The binding site on this target, an HTH luxR-type domain-containing protein from Planctomycetota, poses a mixed chemical problem. Its largely helical surface sets leucines, methionines and aromatic rings beside arginines and acidic side chains. A partner has to cover the greasy parts without stranding a charge away from water.

The target sequence: MDHAQEIQVIRRAKQGDPSAFAELIESHQERLYRFLLRTTNQTELAEDAVQDAFIRVLRNIDRFDERYRFSTWLFTIARRLLLNSLQKKRPLNAGDWLDAASSSVMALSVESDDESEREFASEIIDGAMDALTPHQREIVILYHHKGRSVHQIADLLGMPEGTIKSHLHRARRRMRDWMSSSDSVMSRVEDIMSGVA

The starting design, a helical minibinder of 85 residues: DDDDDDDLARFLLEALEEILEALRRARRRAKRGNGEGSRRARSRTIFWMVIAILMIIKNAQKIKNPKAREQVEDRAIDVLLAIFF

This is the structural model for those sequences.
Amino acid sequence: MDHAQEIQVIRRAKQGDPSAFAELIESHQERLYRFLLRTTNQTELAEDAVQDAFIRVLRNIDRFDERYRFSTWLFTIARRLLLNSLQKKRPLNAGDWLDAASSSVMALSVESDDESEREFASEIIDGAMDALTPHQREIVILYHHKGRSVHQIADLLGMPEGTIKSHLHRARRRMRDWMSSSDSVMSRVEDIMSGVA
Amino acid sequence: DDDDDDDLARFLLEALEEILEALRRARRRAKRGNGEGSRRARSRTIFWMVIAILMIIKNAQKIKNPKAREQVEDRAIDVLLAIFF
């Protein structure tokens, strides 16, 4: 179903046309089920989540923003319902930011924000790389940028493979610690995500 | 509770795999597309991937089991590096 056809079906569904509901279910049900089954590996949970997702979407079809694809909205709701059923105590904000991130990643944005988005992403990677020792930085670049195997790096630097693996592990921990301890980074992430919620 | 930790870790790891798959799809589109519109779409996609990864790292702190937490955090860093390299 192309986007123009989808918009017309959605408008009929907003008017309460039962055949429009059936068209939306028929167009999306199999793909949604396979997505949820892959996530849960449990047939009954996936079937229940599909049913619940369509019930919620169709009850709230008036709130759907036609600028976006129906599948994006449907899968976001279905994923949220499934995760709630799998885990008893999820932080409410965790569900919100994962849904927002998933929606943005699955959808192409027609409008780009300004250079501040590029600057933020560069700030994260530059800060994380700057947190590494020069030795760790060299190994990370050889492994991740140049695509060298642990064996090749070991030969190049004259070190055992186990030592290279240990350095990569420690480098990941240093980068994680930098990101977790940077109050300015996490505060900005939280501010950005508050605007989404 | 160890079961709650395992479920949260699995959820976060699966989110990371979806981000990585979305990155691969975005890179395939970039090879076909040229011009400013395609570049802006990639930039916005990268921005939200980075935001999602940072939120995953933040939420991994709620995992009490240190092995499960480290698994999520290590994978998050690997996906982040895949974005830039």

None of these binders was made or tested, and all structures and binding effects are computed predictions. A script chose the mutations, applying each set to the best design so far.

Introducing E to V at position 18 and L to V at position 81 was predicted to lower binding. The binder's E18 had touched target F35 and formed a salt bridge with target R79, while valine found no lasting partner. In the binder's third helix, V81 kept target H144 and M175 but no longer reached V140. The binder also shifted, so either loss could have mattered.

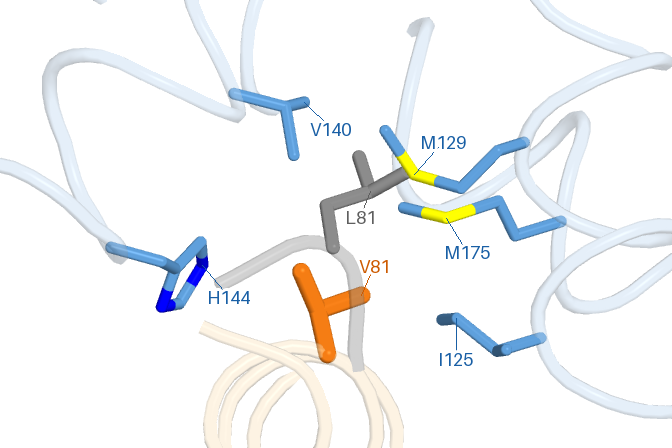
L to V at position 81 beside target V140, H144 and M175, with the old side chain gray, the new one orange and target residues blue. The close-ups each come from a single predicted structure, whose polar contacts are dashed; the description keeps to bonds found in a majority of the models.

Against the starting design, D to S at position 7, R to T at position 40 and N to M at position 59 likely lost on predicted binding. Binder position 7 had no stable contact either way, and T40 picked up target D114. N59 had rested against target W97, but methionine did not hold that contact as the binder moved, a possible cost.

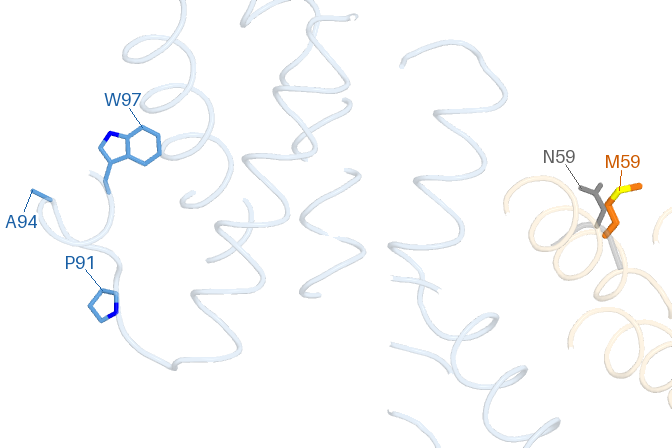
N to M at position 59, with target P91, A94 and W97.

The short prediction for F to H at position 47 plus D to E at position 74: likely far worse binding. The model could no longer place the binder with confidence. F47, in the binder's second helix, had lain against target E117, F120 and I192, and D74 against target R172. A polar histidine may suit that partly oily patch poorly, though there was no reliable structure to check this against.

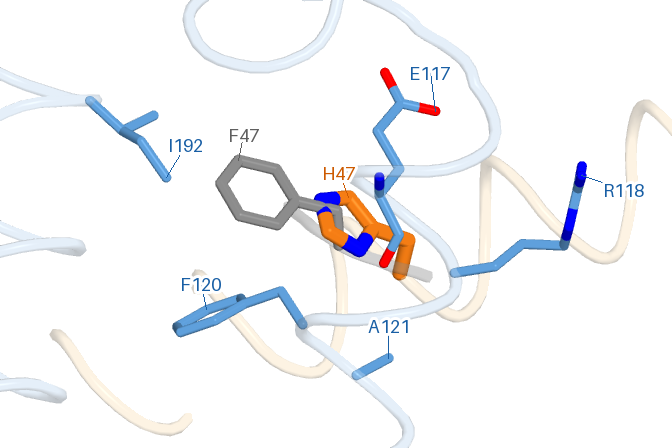
F to H at position 47, with target E117, F120 and I192.

Adding A to P at position 22, K to A at position 58 and E to V at position 73 was expected to weaken binding. The binder shifted, and its position 22 lost target V105; proline also tends to disrupt a helix. Two salt bridges disappeared, from binder K58 to target E190 and from binder E73 to target R176. Any of these could have contributed.

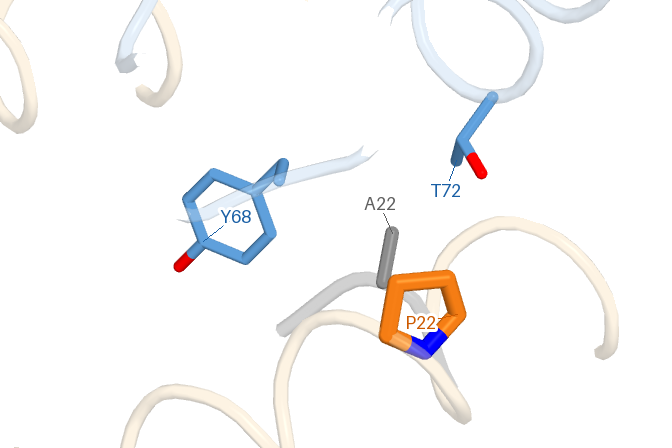
A to P at position 22, with the old binder laid onto the new pose and target Y68 and T72 drawn.

Introducing W to V at position 48 and N to L at position 59 was predicted to raise binding. The bulky W48 had touched target S104, I192 and V196, whereas valine met S102 and M106. L59 stayed against target W97, offering a nonpolar surface to its ring. The binder settled into a different position, its L54 gaining target V185 while its F47 and I51 gave up some contacts. The smaller residue at 48 may have allowed a better seating, but the mutations were not tried separately. This became the best design so far.

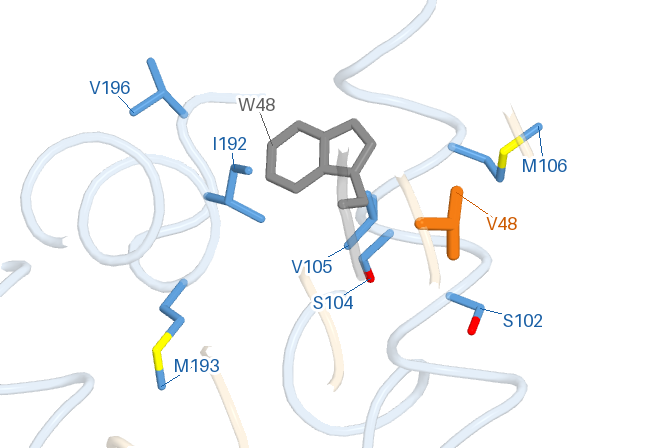
W to V at position 48, with target S102, S104, M106, I192 and V196.

Against that design, A to R at position 22 with E to D at position 73 likely won on predicted binding. After the earlier shift, the binder's A22 had lacked a regular partner. Arginine reached across to hydrogen-bond with the backbone of target G95, lie along L98 and form a salt bridge with D99, plausibly using both its long stem and its charged tip. The shorter D73 preserved the bridge to target R176. Both mutations were carried forward.

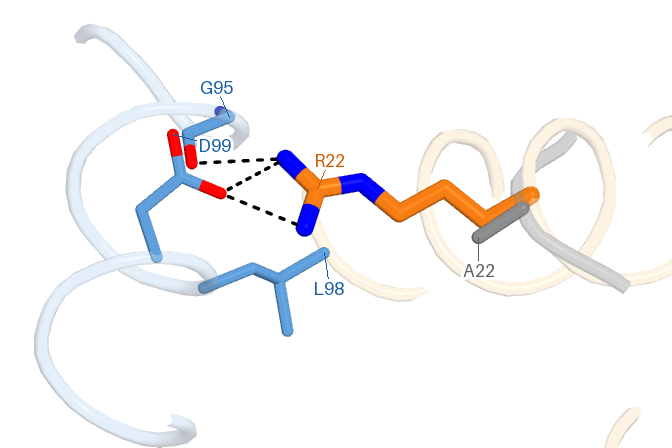
A to R at position 22, with target G95, L98 and D99.

For I to L at position 57, D to E at position 73 and F to R at position 84, the forecast was likely worse binding. Binder L57 leaned more firmly on target M179, and E73 still paired with target R176. Position 84 traded nonpolar contact with target A121 and I125 for a hydrogen bond to the backbone of H145. Elsewhere, binder L54 lost target F120 and binder K58 lost contact with target E190, leaving no single clear cause.

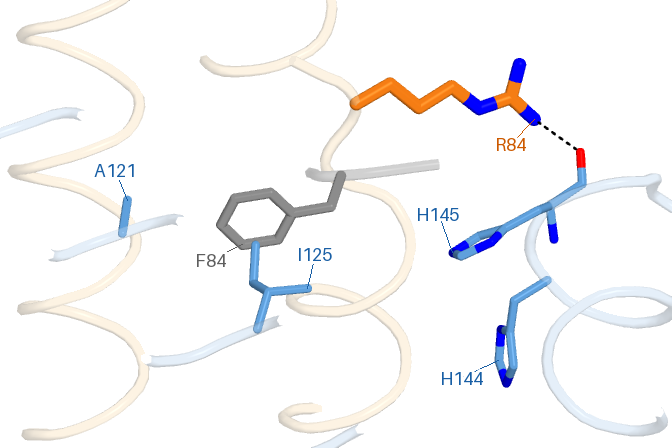
F to R at position 84, with target A121, I125 and H145.

Adding E to R at position 18 and F to R at position 47 was expected to make binding weaker. Binder position 18 moved from target L98 to G95. F47 had covered target V105, E117 and F120, but arginine kept only E117, and binder R44 lost its salt bridge to that same glutamate. As with histidine, this suggested that position 47 benefits from a large, mostly nonpolar ring.

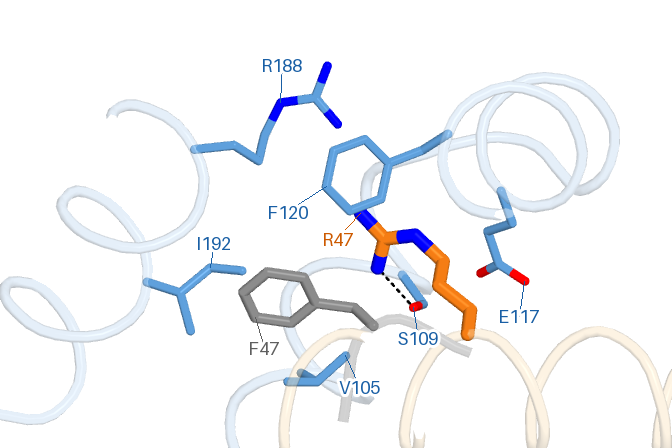
F to R at position 47, with target V105, E117 and F120.

Introducing R to A at position 44 and I to R at position 51 was predicted to lower binding sharply. Alanine gave up R44's contact with target M106 and its bridge to E117. Binder R51 formed its own bridge to E117, but it put a charge among target V105, F120 and I192, close to the similarly charged R188. Binder R40 also lost target D114. The new ion pair apparently could not pay for those changes.

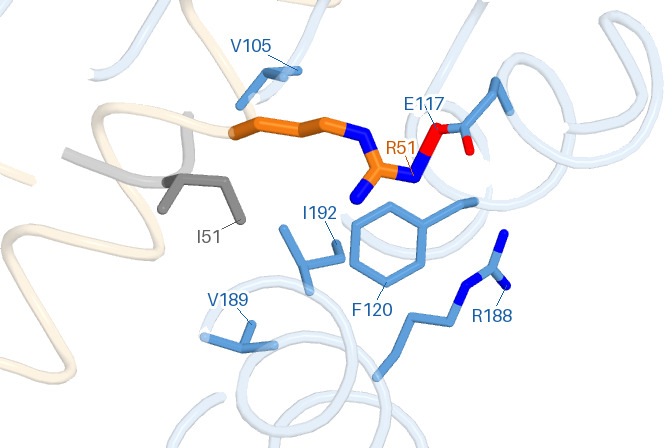
I to R at position 51, with target V105, E117, F120, R188 and I192.

Against the best design so far, L to M at position 54 with F to R at position 84 likely tied on predicted binding. The flexible M54 stayed in the target's hydrophobic patch, exchanging F120 for M186. This time binder R84 kept target I125 and formed a salt bridge with D126. Both may have been tolerated, or their effects may have cancelled. Neither was kept.

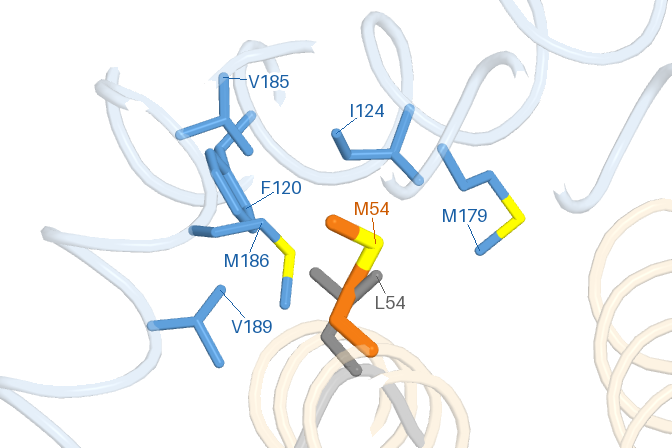
L to M at position 54, with target F120, I124, M179, V185, M186 and V189.

The short prediction for I to L at position 51, D to N at position 74 and F to L at position 84: likely worse binding. Binder L51 touched the same target residues as isoleucine, and N74 remained against target R172, though without a negative charge to complement it. L84 swapped target A121 for M129, which binder F85 lost, while binder L80 lost target I124. Small losses along the third helix may have added up.

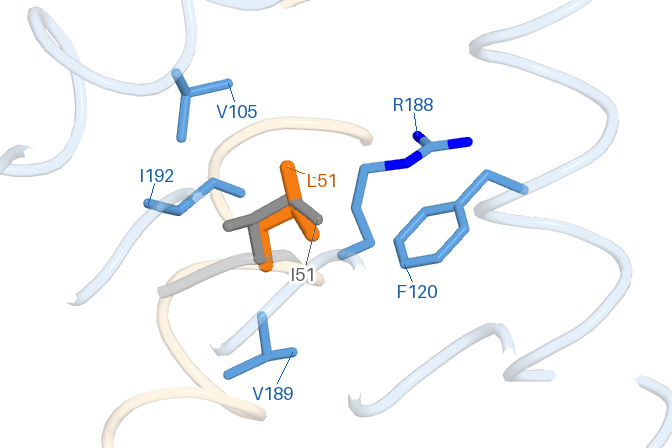
I to L at position 51, with target V105, F120 and I192.

Adding F to Y at position 47 and I to V at position 51 was expected to make little difference to binding. Tyrosine retained the ring and its contacts with target V105, E117 and F120. Valine kept target V105 and F120 but fell short of I192. Preserving nonpolar character at both binder positions seemed sufficient for a tie, and the best design so far stood.

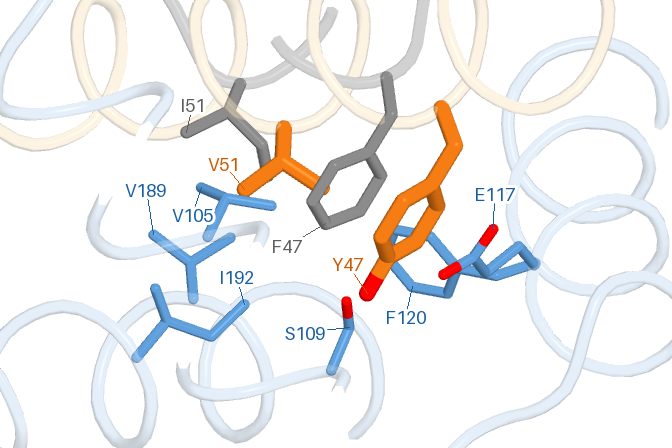
F to Y at position 47 and I to V at position 51, with target V105, E117, F120 and I192.

Introducing S to I at position 43 and R to K at position 44 was predicted to leave binding about intact. Serine had only grazed target D114 and R118, and isoleucine rested against both. Lysine kept target M106 and the bridge to E117, adding a hydrogen bond to S109, so either positive residue appeared workable. The extra contacts brought no clear gain, and the variant was set aside.

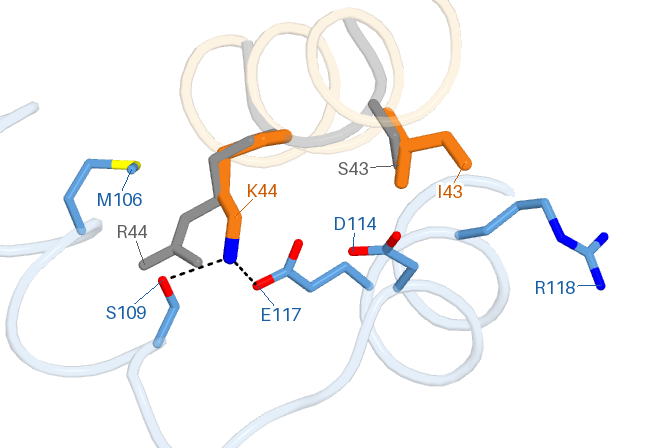
S to I at position 43 and R to K at position 44, with target M106, S109, D114, E117 and R118.

Against the best design so far, E to Q at position 18, L to F at position 54 and E to M at position 70 likely lost on predicted binding. Binder Q18 exchanged target L98 for G95, and M70 could not retain glutamate's hydrogen bond to target H169. F54 gained target M186 but lost F120 and I124. A rigid ring may fit there less easily than leucine or methionine, although the polar losses could also explain the result.

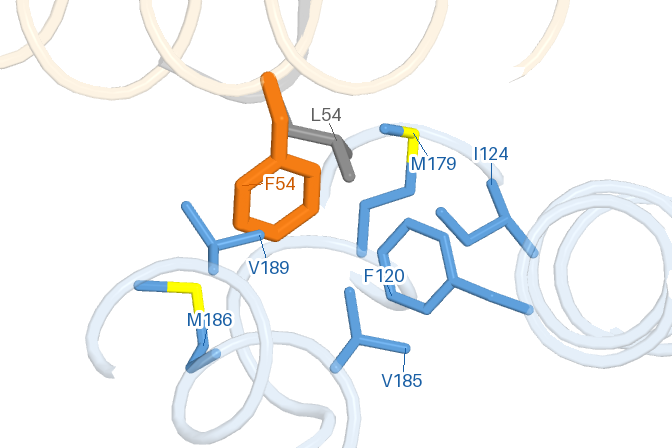
L to F at position 54, with target F120, I124, M179, V185, M186 and V189.

For E to K at position 14, I to L at position 56 and D to L at position 73, the forecast was likely worse binding. Binder position 14 still only brushed target A94, and position 56 still met target W97. The clearest loss was D73's salt bridge to target R176, which leucine cannot form. Binder E70 picked up a bridge to that arginine, apparently without making up the difference.

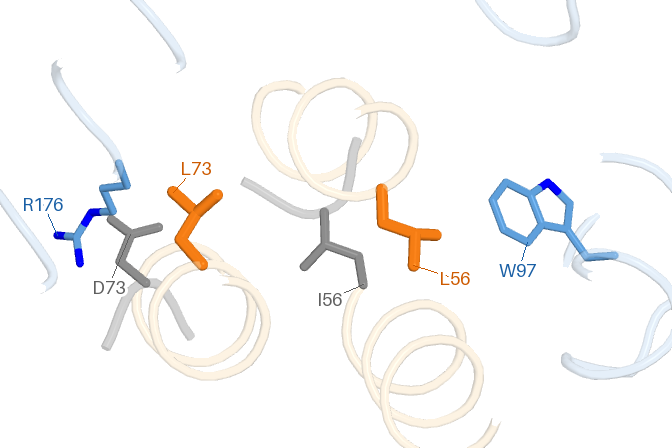
D to L at position 73 and I to L at position 56, with target R176 and W97.

Adding I to M at position 46 and D to E at position 73 was expected to weaken binding. Binder position 46 lost a marginal contact with target A121, and binder F85 lost target M129, but E73 kept the bridge to target R176. These contacts explained little. Both variants that restored glutamate at 73 fared worse, hinting at a preference for aspartate, though each carried other mutations.

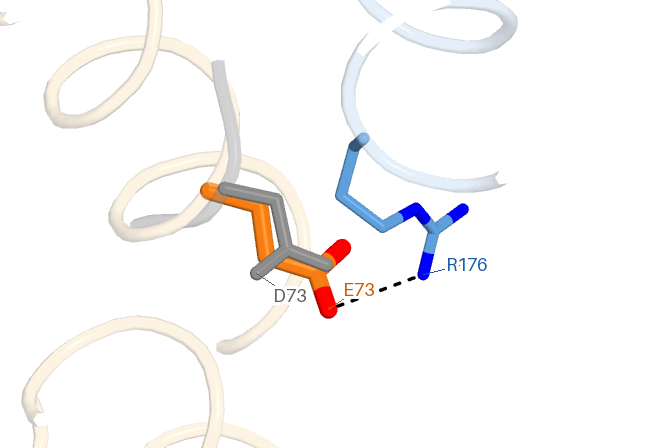
D to E at position 73, with target R176.

Introducing S to I at position 43, Q to E at position 61 and I to V at position 77 was predicted to raise binding. Binder I43 again met target D114 and R118. E61, like glutamine, only skimmed target R176 and S180, though its charge may have suited the nearby arginine. V77 released target M179 while keeping R172, M175 and R176. Isoleucine at 43 had earlier been part of a tie, so the gain could not be assigned to it alone. All three mutations were kept.

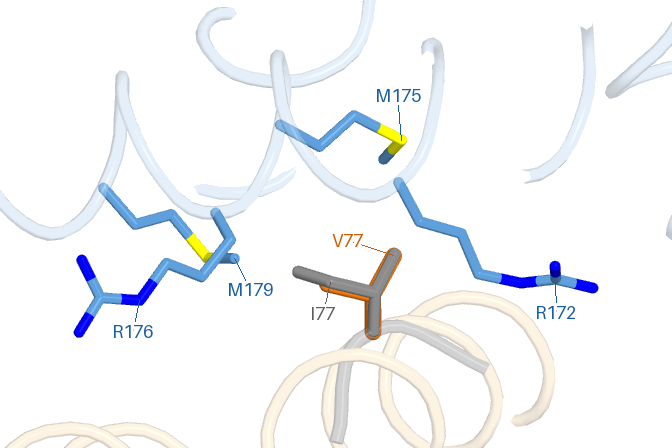
I to V at position 77, with target R172, M175, R176 and M179.

That variant was the best overall, with a confidently modelled interface and far better predicted binding than the start. It carried R22, I43, V48, L59, E61, D73 and V77.

Its sequence: DDDDDDDLARFLLEALEEILERLRRARRRAKRGNGEGSRRARIRTIFVMVIAILMIIKLAEKIKNPKAREQVDDRAVDVLLAIFF

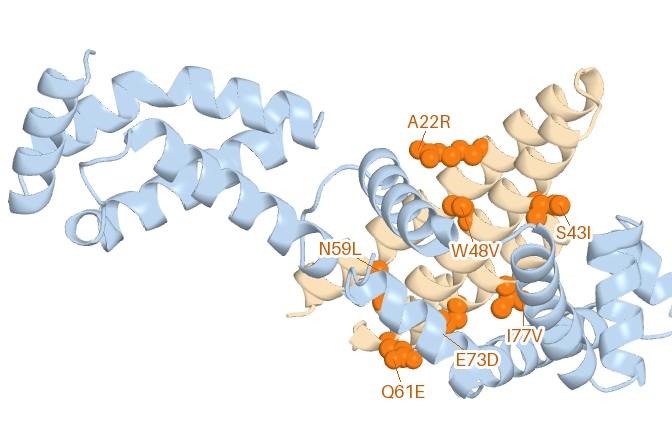
The final complex, with the target pale blue, the binder pale orange and side chains that differ from the start as orange spheres.

For this target, the predictions favored a nonpolar binder face centred on the second helix. That meant F or Y at 47 and aliphatic residues at 51 and 54, covering target V105, F120, I124, M179 and I192, with a small valine at 48. Binder F11, M55, I56 and L59 gathered around target W97, while L80, L81, F84 and F85 extended the nonpolar contact along the binder's far end.

Around that face, the predictions favored complementary charges: positive binder residues at 22, 40, 44 and 58 for target D99, D114, E117 and E190, and acidic ones at 70, 73 and 78 for target R173, R176 and R172. They argued against histidine or arginine at binder position 47, a buried charge at 51, and nonpolar replacements for the salt-bridging residues. Because mutations always came in groups, each of these preferences remains an inference.